# Reading a nanobody interface on a MerR family regulator

An aspartate sits between an isoleucine and a leucine on a helix of the target, a negative charge among greasy side chains. The target is a MerR family transcriptional regulator from Microbacteriaceae, and the binder is a nanobody of 119 residues.

Target sequence: MTASLVLALPPRLDLGMVAAASGVHPDLVRRFVDLGLVSARRDDSGRLWFSPAAPGLVRRIVRLHADLSLNYTAVALVIDLLDRIDVLENRRWALR

Starting nanobody: EVQLVESGGGLVQPGRSLTLSCAASGFIINGRRMGWYRQAPGKQRELVAAIGVVLTDYADSVKGRFTISRDNAKNSIYLQMNSLRPEDTALYYCARREGTYGGGGDPVWGQGTQVTVSS

A model of the two together, with the target as the first chain:
């Protein structure tokens, strides 16, 4: 029947889907993209597309902001520092 | 299609300068974690410089000589390489980096641009 198509999650999400799943306004998701906190791909028409992991990431960013009283620029710095630690500890791109 | 295209490599004498460019297409470079890597013959690929949202990072061997930068209007990053040495000879790659909080797929690599520093 027709219900199976409604239940299938797409392999990628548009801005509205991420916002709804995260419980935030789409403008906040767009701001997170502009700040580099959430990754997106842009298609030829200019629409933004997100991985299925994006709603969880958006929720985590909001929690960091709220729980630690960090503005979103400070959250971006924290994420940059975590990336630096990942590079130093894991040597990710040196061994493949 | 996501694509990175490096340019600006060449043959230069020691002590001279080069600027590498990396043009991105298929995604917005603003706010993305990007990097320059290099691989010399017989060596592993190594990070040379990284640019995040707020921070930049450099390998110890290039600090003070190389500068990474971003131009959002041209959707590009650059590597200014000053005081070049023979040991800087390598194939230089631009990359879109994915960190723990990146939320994206696999790293994207360019094809590379050759830098040769020789008398």
């Amino acid at each position: 029947m027709t219900a199976s198509l409604v239940l299938a999650l797409p392999p990628r999400l548009d801005l509205g889907m991420v916002a709804a799943a995260s419980g935030v306004h789409p403008d906040l998701v767009r701001r997170f993209v502009d700040l580099g906190l959430v990754s997106a791909r842009r298609d030829d028409s200019g629409r933004l597309w997100f991985s299925p992991a994006a709603p969880g990431l958006v929720r985590r960013i909001v929690r960091l902001h709220a729980d630690l009283s960090l503005n979103y620029t400070a959250v971006a710095l924290v994420i940059d520092l975590l990336d630096r630690i990942d590079v130093l500890e894991n040597r990710r791109w040196a061994l493949r | 299609e996501v694509q990175l295209v490096e340019s600006g490599g060449g043959l230069v004498q020691p002590g001279r300068s080069l600027t590498l460019s990396c043009a991105a297409s298929g995604f917005i470079i603003n706010g993305r974690r990007m990097g320059w890597y290099r691989q010399a013959p017989g060596k592993q690929r190594e990070l040379v410089a990284a640019i995040g949202v707020v921070l930049t990072d450099y390998a110890d061997s290039v600090k003070g000589r190389f500068t990474i930068s971003r131009d959002n209007a041209k959707n590009s990053i650059y590597l200014q390489m000053n005081s070049l040495r023979p040991e800087d000879t390598a194939l230089y790659y631009c990359a879109r980096r994915e960190g723990t909080y990146g939320g994206g797929g696999d790293p994207v690599w360019g094809q590379g641009t050759q830098v040769t520093v020789s008398s």

Numbering runs sequentially along each chain and follows no antibody scheme. Every structure and binding outcome here is computed, and none is measured.

That aspartate is the target's Asp80. In the starting model it hydrogen-bonds to the backbone of the nanobody's Val53, Val54 and Leu55, in the second binding loop, CDR2. The other loops, CDR1 and CDR3, reach the surrounding surface. Each variant is built on and compared with the best design so far, called the current lead.

## L55I

Problem: Does L55I affect how the nanobody binds the target?

Solution: It seems to: predicted binding weakens, and the edit is dropped. In CDR2, Leu55 rests against the target's Leu77, Asp80 and Leu81, whereas the isoleucine variant has no reliable placement. Both side chains are greasy and equal in size, so isoleucine's branch next to the backbone is the likely difficulty.

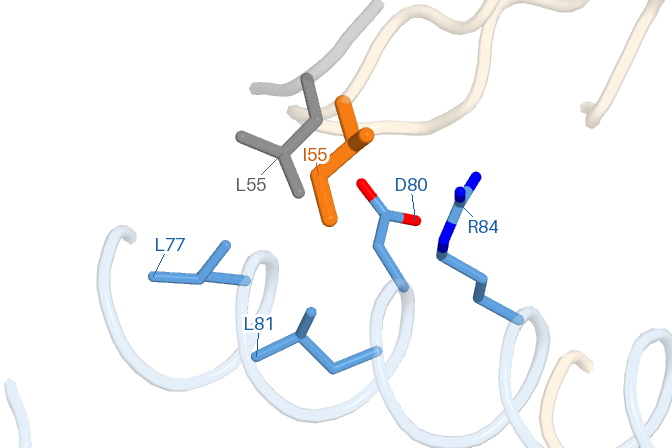
L55I beside target Leu77, Asp80, Leu81 and Arg84, with the old side chain gray, the new one orange and the target's residues blue. These views use one predicted model apiece and draw its polar contacts as dashes; some don't hold up in repeat predictions, and the text doesn't count them.

## V53W

Problem: What is the binding outcome of V53W?

Solution: A predicted reduction, so the current lead stands. Val53 of CDR2 nestles against the target's small Gly36 and Ala76. With tryptophan the model finds no convincing arrangement, which suggests that the double ring is too bulky for this space.

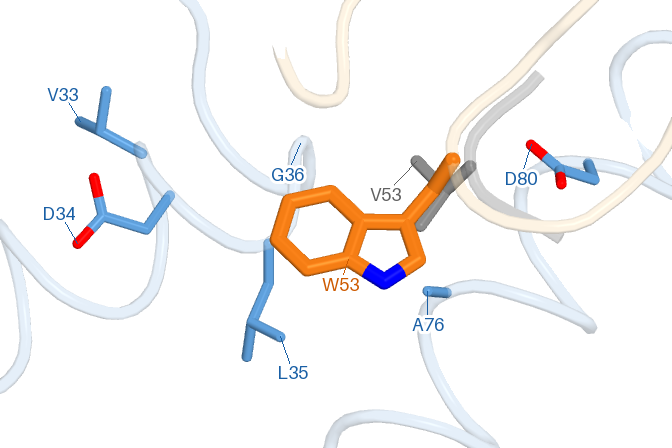
V53W laid onto the earlier design's pose, near target Val33, Asp34, Leu35, Gly36, Ala76 and Asp80.

## T56V

Problem: Does T56V strengthen or weaken the complex?

Solution: It is predicted to do neither, and threonine stays. Either side chain at this CDR2 position only grazes the target's Arg84, so exchanging a hydroxyl for a methyl group appears to matter little.

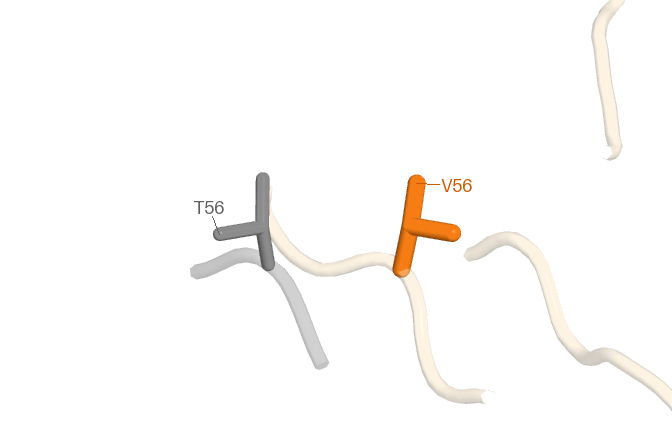
T56V, with no target residue close enough to be drawn.

## V54S

Problem: Decide whether V54S affects binding.

Solution: It appears to: modelled binding weakens, and valine remains. In CDR2, Val54 lies against the target's Ala76 and Leu77 while its backbone bonds to Asp80. The serine variant cannot be placed with confidence. A small polar side chain is probably a poor partner for this nonpolar patch.

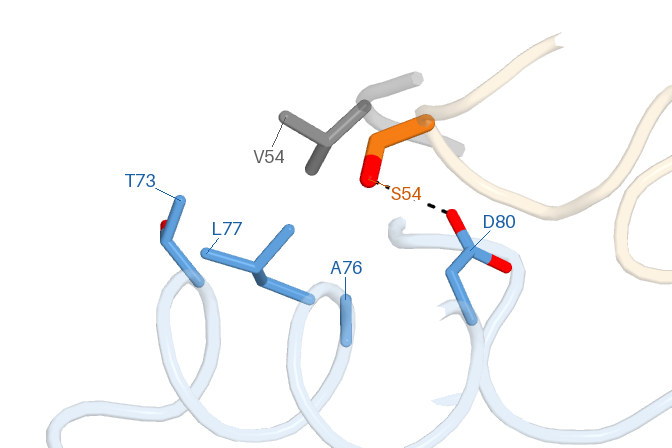
V54S with target Thr73, Ala76, Leu77 and Asp80.

## E98N

Problem: What does E98N do to binding?

Solution: No meaningful shift is predicted, and the edit is set aside. Glu98 in CDR3 makes a backbone hydrogen bond to the target's Arg92, while asparagine keeps no consistent contact. That bond apparently contributes little.

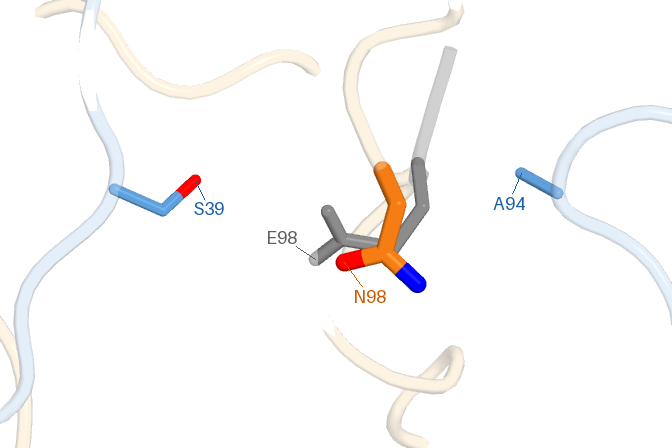
E98N with target Ser39 and Ala94.

## V53I

Problem: Is the complex stronger or weaker with V53I?

Solution: Stronger in the prediction, and this variant becomes the current lead. Ile53 in CDR2 keeps valine's contacts with the target's Gly36 and Ala76 and the backbone bond to Asp80, and adds packing against Leu37, Ile79 and Asp80. The extra carbon plausibly fills space that valine leaves empty.

The nanobody also shifts. Its Asn30 gains a hydrogen bond to the backbone of target Asp34, and its Arg32 gains one to target Ser39. Meanwhile its Arg33 leaves target Ile79, and its Arg97 loses a salt bridge to target Asp83.

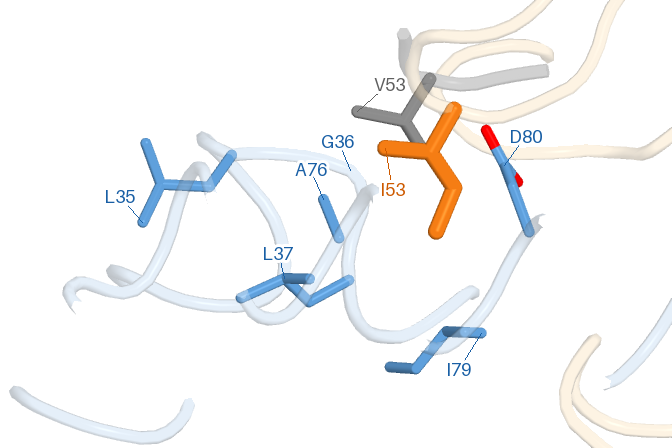
V53I among target Leu35, Gly36, Leu37, Ala76, Ile79 and Asp80.

## N30Y

Problem: Does N30Y make a difference to binding?

Solution: It seems so: computed binding weakens, and asparagine is retained. Asn30 in CDR1 hydrogen-bonds to the target backbone at Val33 and Asp34. Tyrosine leaves the pose uncertain, perhaps because its long aromatic side chain cannot put a donor where the compact amide does.

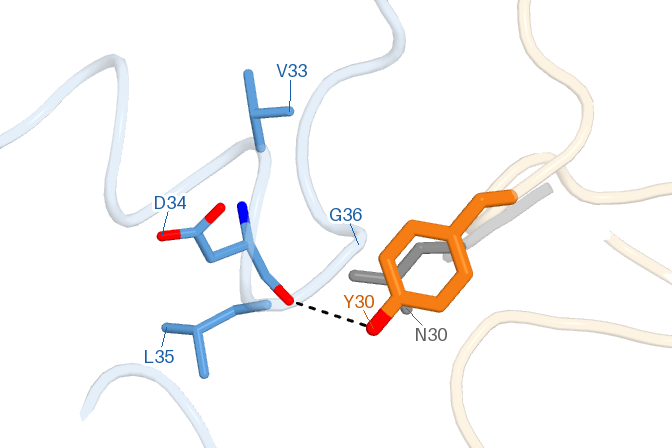
N30Y beside target Val33, Asp34, Leu35 and Gly36.

## I53L

Problem: What is the outcome of I53L for binding?

Solution: An expected reduction, so isoleucine stays in CDR2. Leucine keeps the contacts with target Ile79 and Asp80 but gives up Gly36, Leu37 and Ala76. The pose moves, parting the nanobody's Asn30 from target Asp34 and its Tyr101 from target Leu57. Since leucine and isoleucine are isomers, this spot seems to select for shape as well as size.

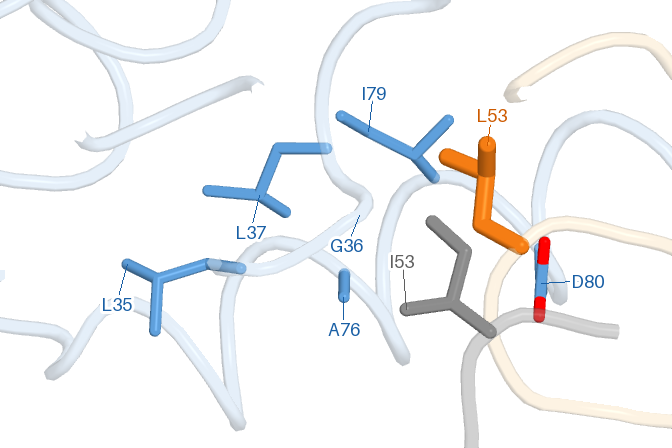
I53L among target Leu35, Gly36, Leu37, Ala76, Ile79 and Asp80.

## N30D

Problem: Does N30D strengthen or weaken the complex?

Solution: It weakens the modelled complex and is discarded. In place of CDR1 Asn30's bonds to the backbone of target Val33 and Asp34, there is no dependable pose. Aspartate has nearly asparagine's shape, but it is charged and cannot donate a hydrogen bond to a backbone carbonyl, which may explain the loss.

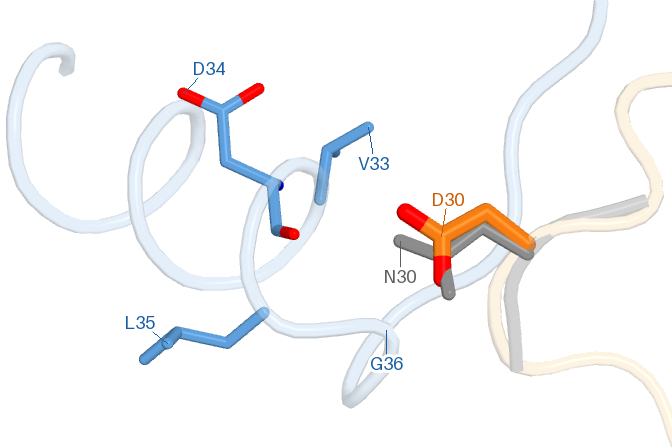
N30D laid onto the earlier design's pose, beside target Val33, Asp34, Leu35 and Gly36.

## I28L

Problem: Say whether I28L affects binding.

Solution: It doesn't appear to in the prediction, and the current lead is unchanged. Both CDR1 residues pair backbone to backbone with target Ala40 and lean on Arg42, though leucine no longer packs against Ala40. The nanobody's Asn30 also loses its bond to target Asp34, and its Tyr101 leaves target Leu57. Those same losses accompany I53L, so that result more likely reflects the packing at nanobody position 53.

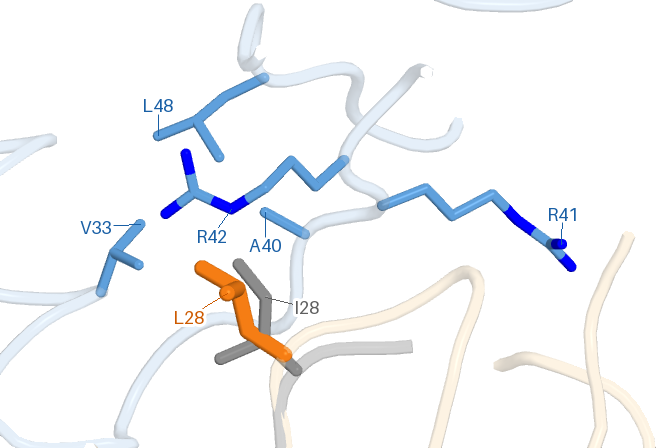
I28L with target Val33, Ala40, Arg41, Arg42 and Leu48.

## T100R

Problem: How does binding fare with T100R?

Solution: An improvement is predicted, and the edit joins the current lead. Thr100 in CDR3 hydrogen-bonds to the target's Asp86. Arginine forms a salt bridge there instead and adds a backbone hydrogen bond to target Asp83. It also approaches the target's Arg91, but attraction to the acidic stretch of helix seems to outweigh that repulsion.

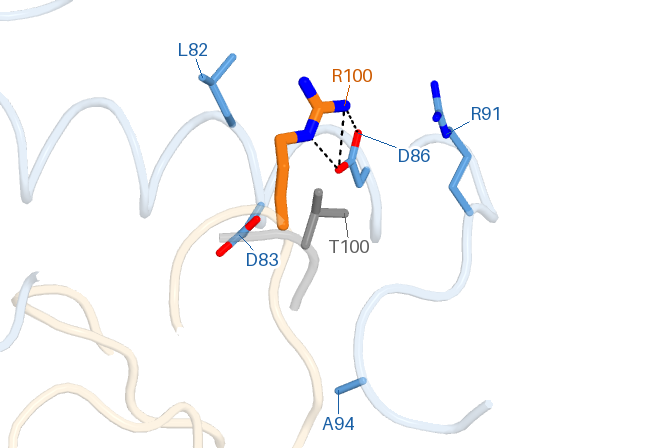
T100R with target Leu82, Asp83, Asp86, Arg91 and Ala94.

## R32K

Problem: Does R32K tighten or loosen the complex?

Solution: It loosens the predicted complex greatly, so arginine stays. Arg32 in CDR1 lies against the target's Ser39 and hydrogen-bonds to it, while lysine hardly reaches it. The pose changes, and the nanobody's Asn30 loses its bond to target Asp34. Because the charge is preserved, arginine's reach and flat, hydrogen-bonding tip are probably what count.

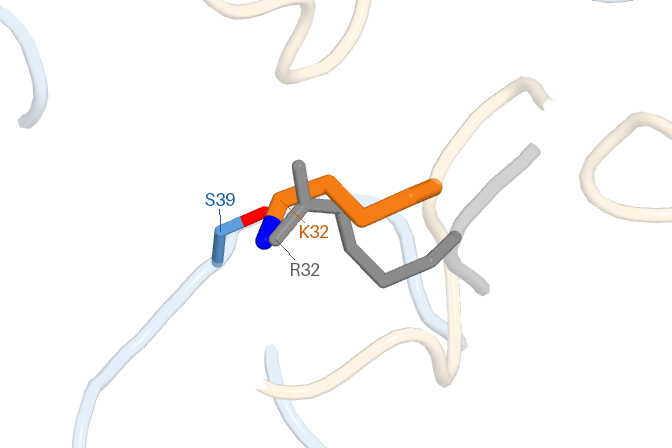
R32K beside target Ser39.

## G52R

Problem: Does G52R alter how the nanobody binds?

Solution: It seems to: predicted binding improves greatly, making this variant the current lead. Gly52 in CDR2 only brushes the target's Asp80. Arginine extends along target Asp80, Asp83 and Arg84 and forms a salt bridge with Asp83. Filling a gap with a complementary charge plausibly outweighs the nearby positive charge of target Arg84.

Elsewhere, the nanobody's Arg32 moves its hydrogen bond from target Ser39 to the backbone of target Gly36, and its Tyr101 gains packing against target Asp83. Its Tyr37 and Val54 lose contact with target Leu95 and Ala76, respectively.

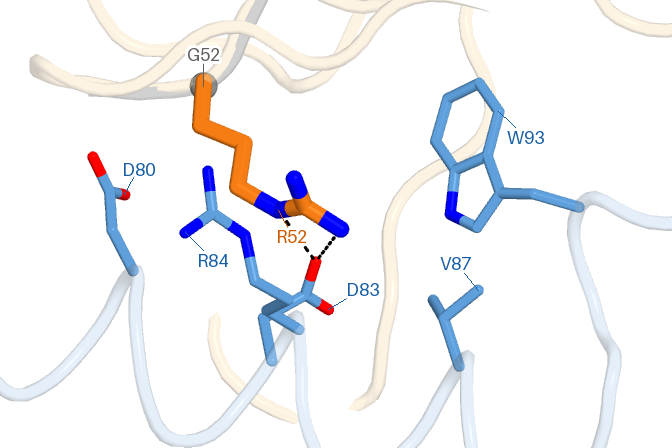
G52R with target Asp80, Asp83, Arg84, Val87 and Trp93.

## L55T

Problem: What is the binding outcome of L55T?

Solution: A large computed reduction, and the edit is dropped. Leu55 in CDR2 covers the target's Leu77, Asp80, Leu81 and Arg84, with a backbone bond to Asp80. Threonine retains only Arg84. In the altered pose, the nanobody's Arg52 bonds to target Asp80 and its Arg32 to target Ser39, but its Ile28 comes away from target Ala40 and Arg42. Threonine's shape, its polarity or both could be responsible.

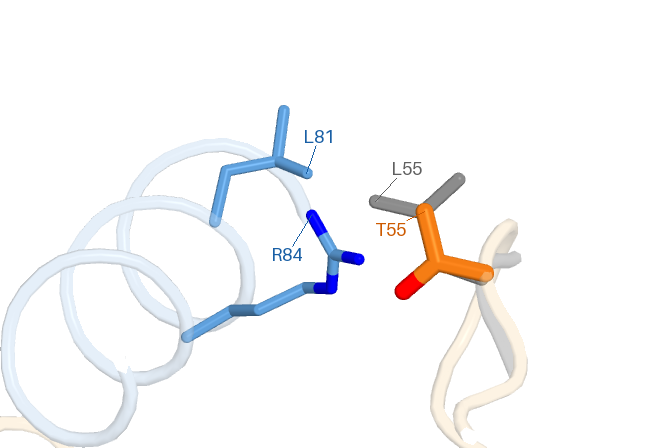
L55T with the old binder laid onto the new pose, near target Leu81 and Arg84.

## L55V

Problem: Does L55V strengthen or weaken the complex?

Solution: It weakens it sharply in the model, and leucine stays. Valine likewise keeps only target Arg84, losing Leu77, Asp80 and Leu81. The nanobody repositions, gaining CDR3 hydrogen bonds to target Ser39 and Asp83 while its Ile28 again leaves target Ala40 and Arg42. Valine is nonpolar, so polarity alone cannot explain the pattern. Isoleucine, threonine and valine all branch next to the backbone, suggesting that this CDR2 position needs leucine's more distant fork.

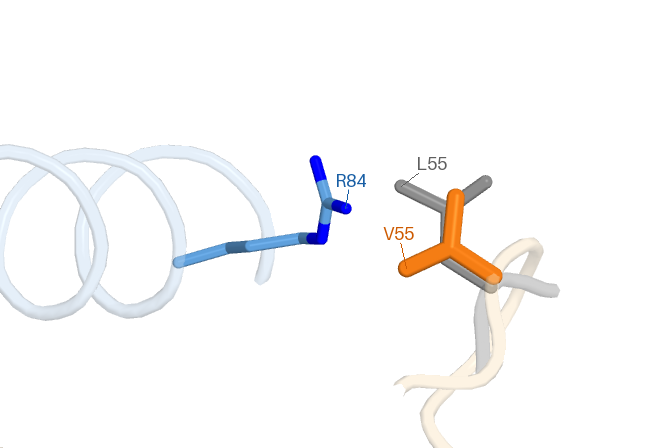
L55V with the old binder laid onto the new pose, near target Arg84.

## G103S

Problem: Decide whether G103S affects binding.

Solution: It doesn't appear to change predicted binding, so glycine remains. Gly103 in CDR3 skims the target's Ala53 and Leu57, whereas serine sits against target Ser39 and hydrogen-bonds to its backbone. The contacts do not explain why this brings no gain.

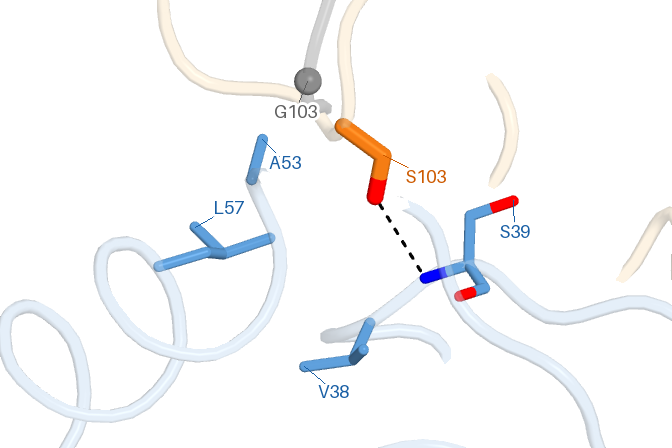
G103S with target Val38, Ser39, Ala53 and Leu57.

## I28D

Problem: What happens to binding with I28D?

Solution: A steep reduction is predicted, and isoleucine is kept. Ile28 in CDR1 pairs with the backbone of target Ala40 and packs against both Ala40 and Arg42. The aspartate variant yields no trustworthy pose. Since leucine is tolerated, the position seems to need nonpolar bulk, even with a target arginine nearby to attract an acid.

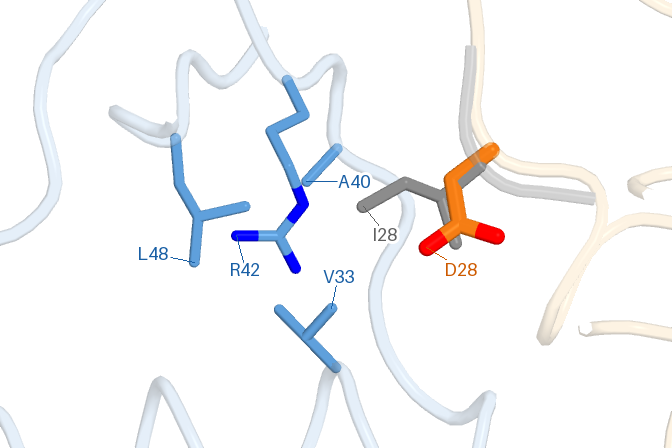
I28D laid onto the earlier design's pose, near target Val33, Ala40, Arg42 and Leu48.

## V54R

Problem: Is the complex stronger or weaker with V54R?

Solution: Much weaker, by prediction, so the current lead stands. Val54 in CDR2 touches the target's Leu77 and bonds through its backbone to Asp80, but arginine makes only glancing contact with target Thr73 and Asp80. The nanobody's Arg52 also switches its salt bridge from target Asp83 to Asp80 and leaves target Arg84. As with serine, a polar side chain seems ill suited here.

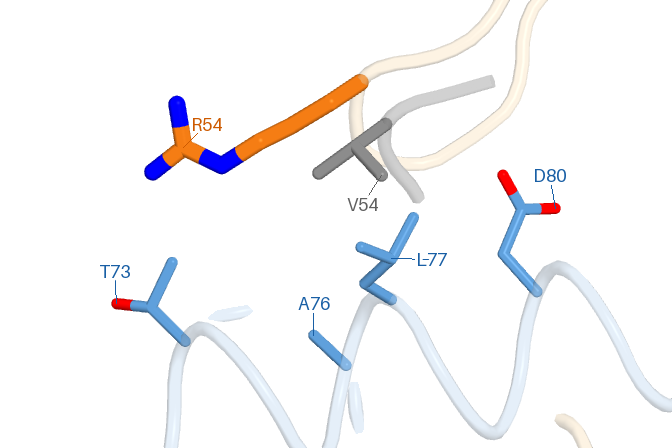
V54R with target Thr73, Ala76, Leu77 and Asp80.

## Y101E

Problem: Does Y101E affect how the nanobody binds?

Solution: It seems to: expected binding weakens, and tyrosine stays. Tyr101 in CDR3 lies against the target's Arg60, Leu82 and Asp83, with a backbone hydrogen bond to Arg60. Glutamate merely grazes target Leu57. Losing the ring probably costs packing, and the target's nearby aspartates may repel the new charge.

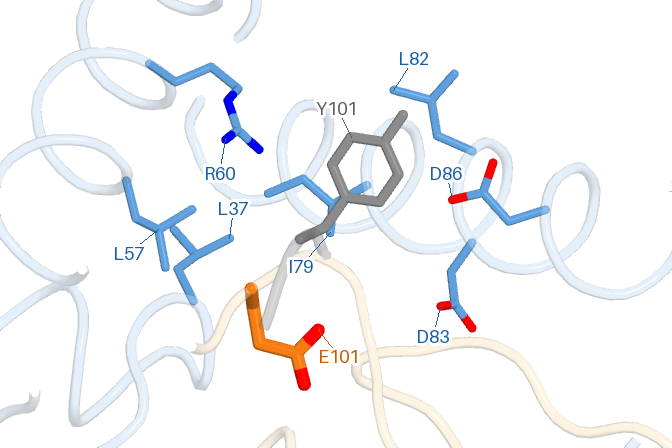
Y101E with target Leu37, Leu57, Arg60, Ile79, Leu82, Asp83 and Asp86.

## What this target wants from a binder

The best design in the series is G52R+V53I+T100R. It is predicted to bind far better than the starting nanobody, and its interface is modelled with confidence.

Final sequence: EVQLVESGGGLVQPGRSLTLSCAASGFIINGRRMGWYRQAPGKQRELVAAIRIVLTDYADSVKGRFTISRDNAKNSIYLQMNSLRPEDTALYYCARREGRYGGGGDPVWGQGTQVTVSS

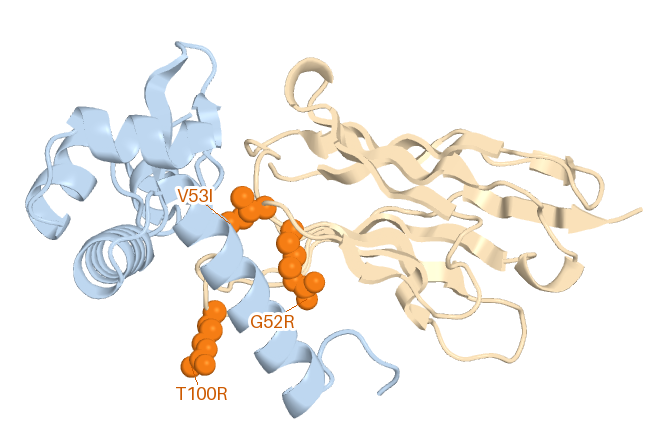
The whole final complex, with the target pale blue, the binder pale orange and the side chains of G52R+V53I+T100R as orange spheres.

The predictions favor a CDR2 whose backbone hydrogen-bonds to the target's Asp80 while nonpolar side chains fit closely around it. On the nanobody, that means isoleucine at 53, valine at 54 and leucine at 55. They also favor arginines at nanobody positions 52 and 100, paired with the target's Asp83 and Asp86.

Around this core, the models prefer a nanobody with isoleucine or leucine at 28, asparagine's compact donor at 30, arginine at 32 and tyrosine's ring at 101. Its positions 56, 98 and 103 tolerate the one alternative tried at each.

The predictions disfavor a nanobody with tryptophan or leucine at 53, polar residues at 54, branching next to the backbone at 55, tyrosine at 30, lysine at 32, or acids at 28, 30 and 101. Even edits that preserve size or charge can lower predicted binding when they change the shape presented to this site.